The starting design is a nanobody that sits against a DUF370 domain-containing protein from Eubacteriales, gripping it with the CDR2 and CDR3 loops. All structures and outcomes here come from computer prediction, and none has been measured.

Target sequence: MFLHLGGDIMVNTRDVIAILDVESVLDSRHSRNFISKQEKEGSIIRITDEETRSFVITEKSEGRRKKKNSVRQIKVYYSPISASTLQKRADLLIRSFSHTSSTNKEQNINI

Starting nanobody: QVQLVESGGGSVQAGGSLRLSCAASGRTSSNAPMAWFRQAPGKERENVAVIVSPIRYTYYAESVKGRFTISRDNAKNTVYLQMNSLKPEDTAVYYCAAAGEGNPLAVDADDFAYWGQGTQVTVSS

The two are predicted to dock like this:
């Protein structure tokens, strides 16, 4: 399942670890330090030239397929969509997927 | 190294307007946050307005919202503070500040590496 972050950018909802409001981040030194570290490491993705309304943080394993030493990749997206809007969309996507998956698993008990 | 020079301060009657300028010289990033702070006698230095350029966000203290506007001219490497509807409680020394490298989301005074010497603003009743 994919969450649209604005512009042409979509992310897998399973990779999303946080959706943060801009004002909440600016009020938190810990959050500012985290995002500043990611910018210094080149892990920032600017979606559009519009004002940023939220930060979307993703984590996924990247590297070779046969991995004992997979590298986890953190990315921070500067999204023009509000955190509350993105959270509502993500919740609806997860709820729909979980409902469908539970129904399939119950019908497919032999697994 | 960055140097900041404020100008445009002075005395004005309540209800009047002033425009402060802050010219930056030296090696500075056009993407670094820049801010105006102020300090009145007997008070702590307070944040007035910040341009957080990396996220295209402008922060204002509640006491100045709707009256003050921060803006930036990247070609001149200059930040402005337009102050309208001035009140006696706006009387202070106004300081320009710029973030150092590695602080793209600077807001608090401790986040800013470079400071001007300040310009006095006095608002009479």

Numbering runs sequentially along each chain, not by an antibody scheme. In CDR2, I55 lies against target L26, T52, F55 and Y78, R56 reaches target D49, and Y57 covers target V22, E23 and L26. In CDR3, P104, L105 and V107 rest on the target's helices, while D108 and D111 pair with its arginines. Each step edits the baseline, the best design so far.

## Step 1: P54E

Problem: What happens when binder P54, in CDR2, becomes glutamate?

Solution: The modelled interaction gets much stronger. Proline only grazed target R46 and Y78, whereas glutamate forms a salt bridge with R46 and both touches and hydrogen-bonds to Y78. These gains apparently outweigh the like charge of target E39 nearby. P54E enters the baseline.

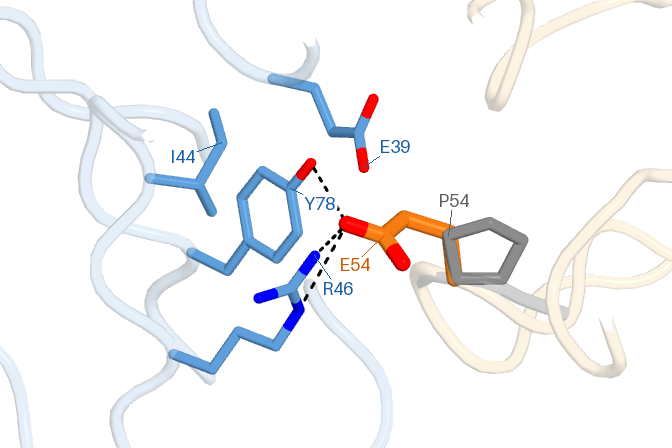
P54E near target E39, I44, R46 and Y78, with the old side chain gray, the new one orange and target residues blue. Dashes in these pictures mark polar contacts in a single prediction; the description keeps to bonds found in a majority of the models.

## Step 2: I55S

Problem: How does the small, polar serine fare in place of binder I55?

Solution: The edit is predicted to be very harmful. Isoleucine nestled against target T52, F55 and Y78, with a backbone hydrogen bond to T52. The variant cannot be placed reliably, perhaps because serine leaves this hydrophobic patch uncovered. I55 stays.

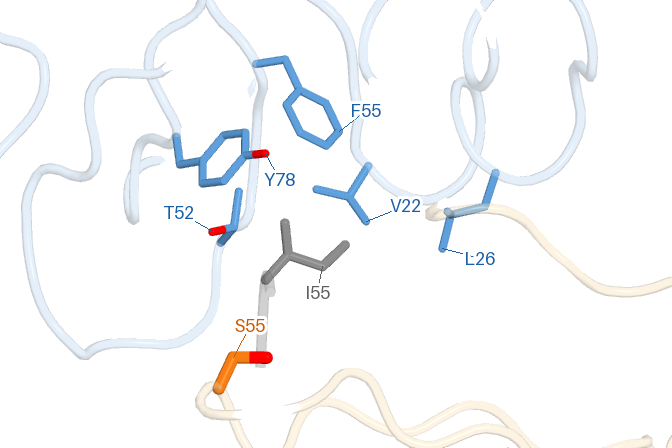
I55S laid onto the earlier pose, with target V22, L26, T52, F55 and Y78.

## Step 3: D111E

Problem: Does lengthening binder D111, in CDR3, to glutamate matter?

Solution: It is predicted to be harmless, with no clear gain. Both acids form salt bridges with target R29 and R32, and glutamate also leans on R29. Flexible arginines can probably accommodate either length. The baseline keeps D111.

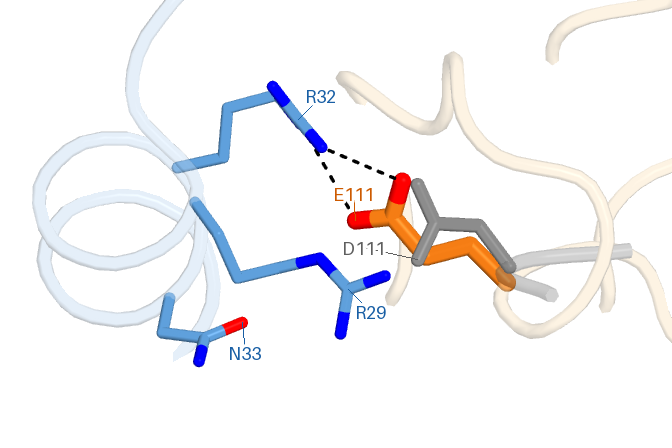
D111E with target R29, R32 and N33.

## Step 4: E54Y, P104R, D108Y

Problem: What follows from placing larger side chains in both binder loops?

Solution: The modelled interaction gets much weaker. Y54 hydrogen-bonds to target E39 but lacks the R46 salt bridge. R104 pairs with target E39 but gives up proline's contact with S36. Y108 leaves target R29 and R32 for D27. The new contacts seem not to repay the losses, though no single edit can be blamed. None is kept.

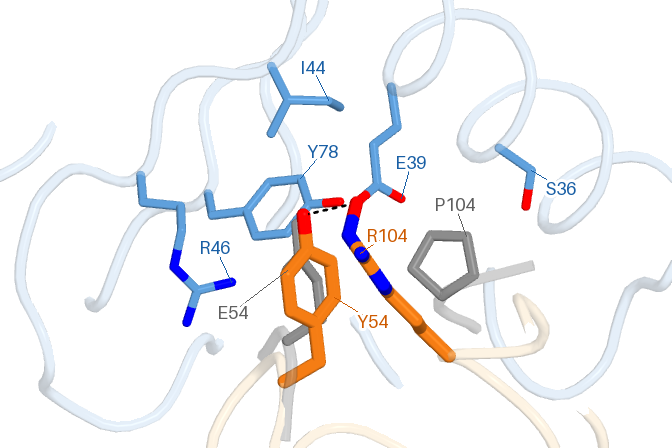
E54Y and P104R with target S36, E39, I44, R46 and Y78.

## Step 5: E54D, R56T, L105S

Problem: How does the binder respond to shorter side chains at these positions?

Solution: The combination is computed to be highly unfavorable, and its placement is uncertain. It alters the partner of target R46, the arginine lying along target D49 to E51, and the leucine against target R32 and I35. Lost reach could matter at any of them. The baseline stands.

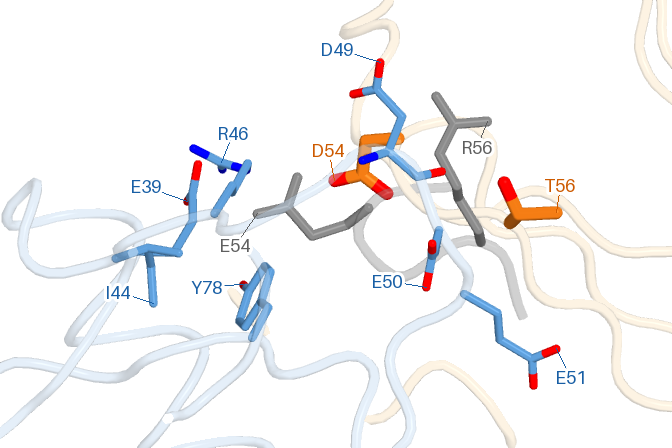
R56T and E54D laid onto the earlier pose, with target E39, I44, R46, D49, E50, E51 and Y78.

## Step 6: R56E, Y57H, D111W

Problem: What if a charge reversal and a smaller ring in CDR2 accompany a tryptophan in CDR3?

Solution: Predicted binding weakens sharply, and no dependable pose emerges. Binder R56 faced the target's acidic D49 to E51 loop, which might repel glutamate. Y57 covered target V22, E23 and L26, and D111 paired with target R29 and R32. The effects cannot be separated, and all are discarded.

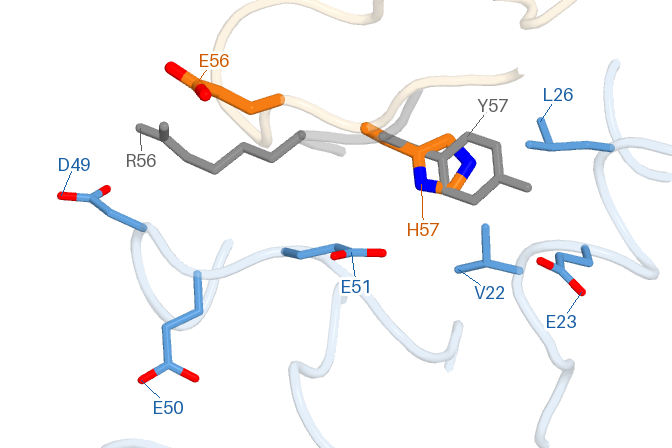
Y57H and R56E laid onto the earlier pose, with target V22, E23, L26, D49, E50 and E51.

## Step 7: P104I

Problem: What does isoleucine do in place of binder P104, in CDR3?

Solution: It is predicted to be helpful. Both residues touch target S36 and E39, so local contacts explain little, although binder V107 regains a contact with target L26 that it lost in step 1. Isoleucine may fit the helix better or let the loop relax. P104I joins the baseline.

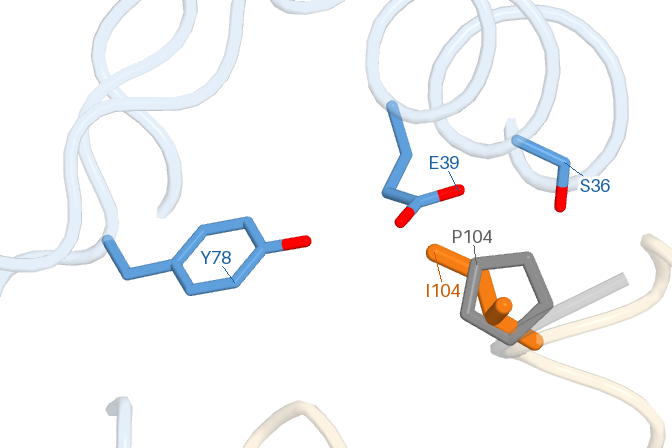
P104I with target S36, E39 and Y78.

## Step 8: L105W

Problem: What happens when binder L105 grows into tryptophan?

Solution: The edit is computed to be strongly unfavorable. Leucine fitted among target L26, R32 and I35, while the variant finds no trustworthy position. The rigid double ring is plausibly too bulky here. L105 remains.

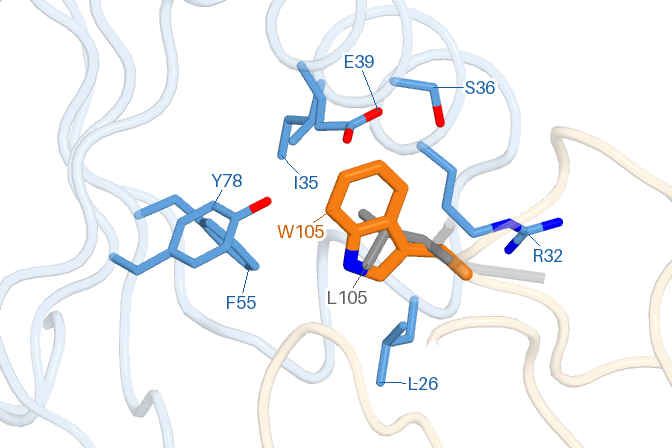
L105W with target L26, R32, I35, S36, E39, F55 and Y78.

## Step 9: E54V, I55Q, D110W

Problem: How do two polarity swaps in CDR2 fare alongside a tryptophan in CDR3?

Solution: The modelled interaction gets far weaker, leaving the pose in doubt. Valine cannot form binder E54's salt bridge with target R46, and glutamine brings polarity to the patch around target F55. Binder D110 had only brushed target R29. The CDR2 edits are plausible but unproven causes, and nothing is carried forward.

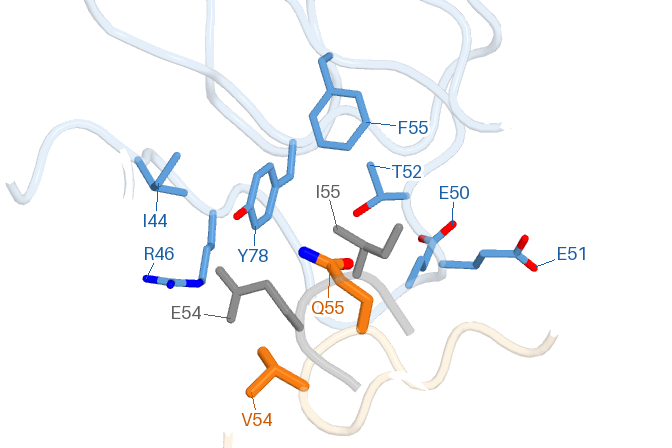
I55Q and E54V laid onto the earlier pose, with target I44, R46, E50, E51, T52, F55 and Y78.

## Step 10: I55F

Problem: What does a larger hydrophobic residue, phenylalanine, do at binder position 55?

Solution: It is predicted to be very harmful, and the binder has no settled placement. Since serine also fared poorly, the site formed by target T52, F55 and Y78 seems to select for isoleucine's size and shape as well as its hydrophobicity. I55 is retained.

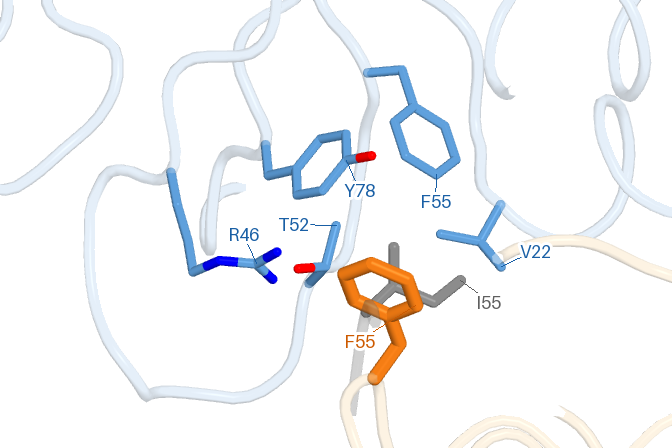
I55F with target V22, R46, T52, F55 and Y78.

## Step 11: L105Q

Problem: How does glutamine, similar in size but polar, compare with binder L105?

Solution: Predicted binding becomes much weaker, with no reliable pose. Leucine lay against target L26, R32 and I35, a largely nonpolar surface that probably offers an amide little in return for shedding water. The edit is dropped.

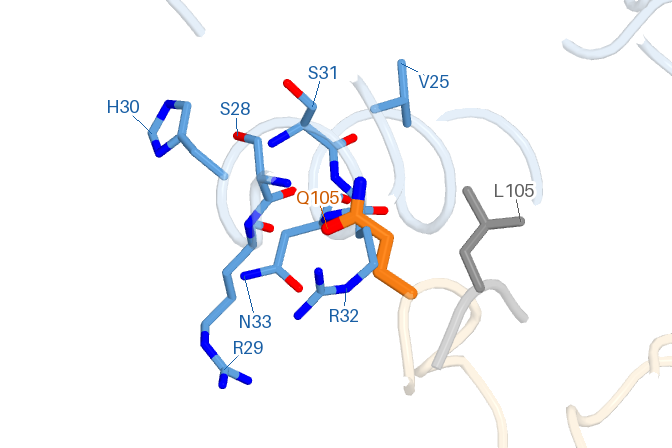
L105Q laid onto the earlier pose, with target V25, S28, R29, H30, S31, R32 and N33.

## Step 12: Y57L

Problem: What happens if binder Y57, in CDR2, trades its ring for leucine?

Solution: The edit is computed to be highly unfavorable, and the arrangement of the complex becomes uncertain. Tyrosine spread across target V22, E23 and L26, and leucine probably cannot reproduce that broad, flat cover. Y57 stays.

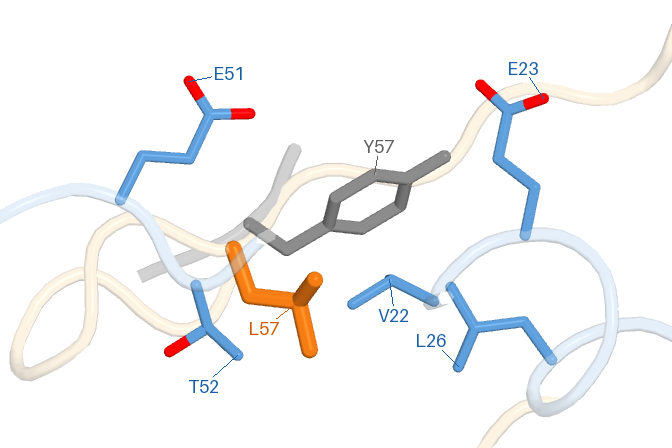
Y57L with target V22, E23, L26, E51 and T52.

## Step 13: E54Q

Problem: What changes when binder E54 keeps its shape but loses its charge?

Solution: The modelled interaction gets weaker. Glutamine still touches and hydrogen-bonds to target Y78, but a hydrogen bond involving backbone replaces the salt bridge with target R46. Binder R56 also ends up near the like-charged R46. This suggests that the negative charge itself contributes, and E54 is kept.

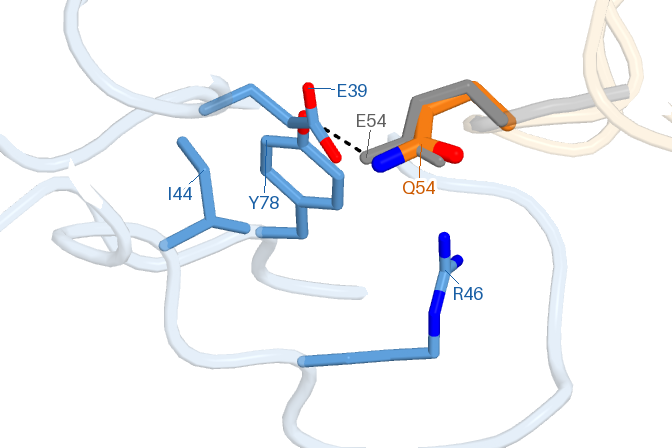
E54Q with target E39, I44, R46 and Y78.

## Step 14: D111Q

Problem: What about removing the charge from binder D111?

Solution: This edit is predicted to be harmless. Glutamine rests against target R29 without aspartate's salt bridges to R29 and R32. Binder D110 now pairs with R29, which may compensate. With no clear gain, the baseline is unchanged.

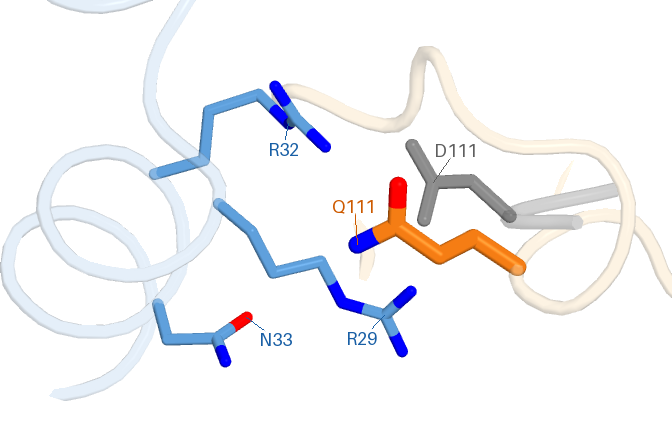
D111Q with target R29, R32 and N33.

## Step 15: D108N

Problem: How does asparagine compare with aspartate at binder position 108, in CDR3?

Solution: The modelled interaction stays about the same. The salt bridges with target R29 and R32 disappear, and asparagine only skims R32. Those pairs may be worth little, or the binder's neighboring acids may suffice. D108 remains.

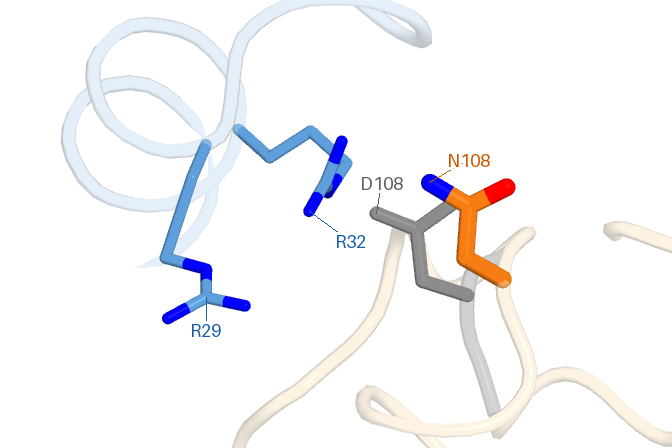
D108N with target R29 and R32.

## Step 16: L105V

Problem: What does shortening binder L105 to valine do?

Solution: It is predicted to be harmful, though less so than tryptophan or glutamine. Valine still meets target R32 and I35 but no longer reaches L26. The site appears to want a nonpolar chain of leucine's length, so L105 stays.

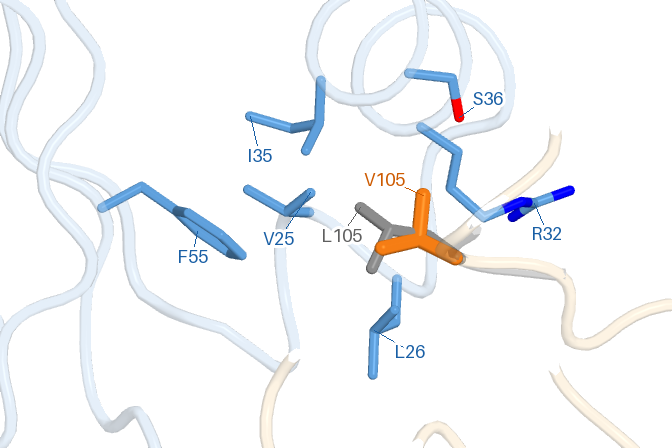
L105V with target V25, L26, R32, I35, S36 and F55.

## Step 17: I55P, R56S, G102A

Problem: What follows from proline and serine in CDR2, with alanine in CDR3?

Solution: The set is computed to be very unfavorable and yields no credible pose. Proline lacks a backbone NH and could disturb binder I55's pairing with target T52. Serine cannot make R56's salt bridge with target D49. Binder G102 had scarcely met target S36. The cause is unresolved, and the baseline holds.

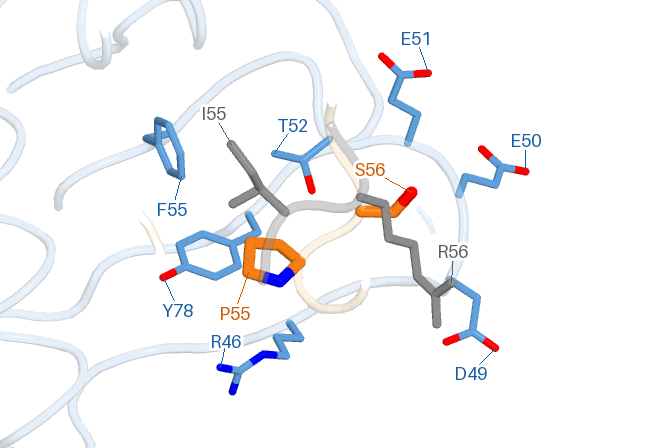
I55P and R56S laid onto the earlier pose, with target R46, D49, E50, E51, T52, F55 and Y78.

## Step 18: V52Y, D110N, D111E

Problem: What follows from tyrosine in CDR2, with an amide and a longer acid in CDR3?

Solution: The modelled interaction gets stronger. Binder V52 had no steady contact, but Y52 reaches target L26. N110, like the aspartate before it, only brushes target R29, and E111 keeps the salt bridges to target R29 and R32. Binder N31, in CDR1, gains a hydrogen bond to target E39. D111E alone made little difference earlier, so the tyrosine is a plausible contributor, but it is not tested separately. All three edits enter the baseline.

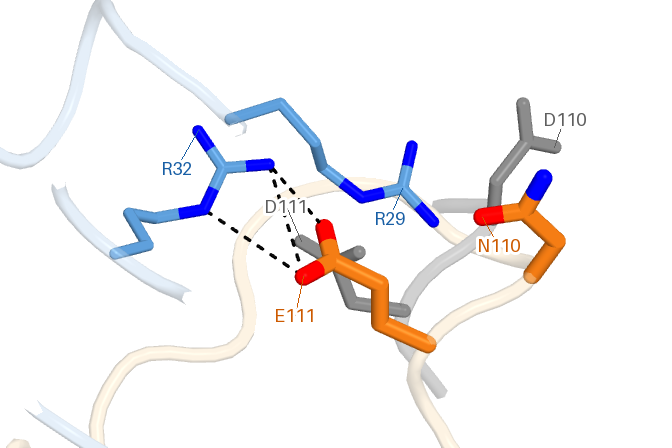
D111E and D110N with target R29 and R32.

## Step 19: I104Y

Problem: How does tyrosine fare in place of binder I104?

Solution: Predicted binding gets much weaker. Tyrosine touches target E39 but loses isoleucine's contact and backbone hydrogen bond with target S36. Binder N31 also lets go of target E39, and binder E54 of target Y78, suggesting that the ring displaces its neighbors. I104 is kept.

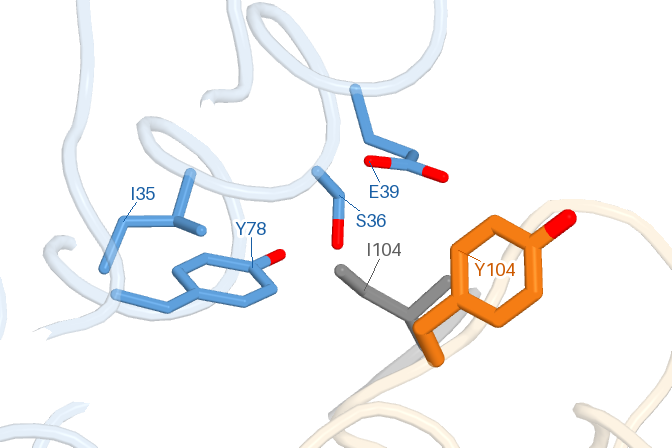
I104Y with target I35, S36, E39 and Y78.

## What the target wants

The best design comes from step 18 and carries V52Y, P54E, P104I, D110N and D111E. Its modelled interaction is much stronger than the starting design's, and its interface is predicted with confidence.

Final nanobody: QVQLVESGGGSVQAGGSLRLSCAASGRTSSNAPMAWFRQAPGKERENVAVIYSEIRYTYYAESVKGRFTISRDNAKNTVYLQMNSLKPEDTAVYYCAAAGEGNILAVDANEFAYWGQGTQVTVSS

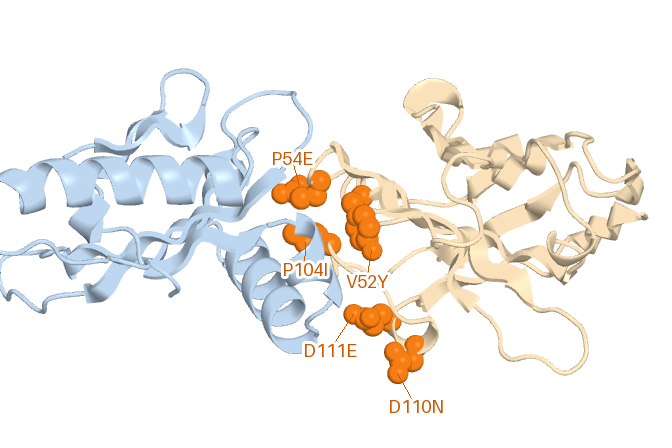
The final complex, with the target pale blue, the binder pale orange and side chains that differ from the start as orange spheres.

In CDR2, the predictions favor glutamate at 54 facing target R46 and Y78, isoleucine at 55 against target T52, F55 and Y78, and tyrosine at 57 over target V22 and L26. Arginine at 56 suits the target's acidic loop, and tyrosine at 52 adds cover on target L26, though neither position is edited alone.

In CDR3, they favor isoleucine at 104 against target S36 and E39, and leucine at 105 among target L26, R32 and I35. The acids at 108 and 111 complement target R29 and R32, yet either can be neutralized singly at little predicted cost.

The predictions argue against neutralizing position 54, removing the ring at 57, putting the aromatic residues tried at 55, 104 or 105, and using polar or shortened side chains at 55 or 105.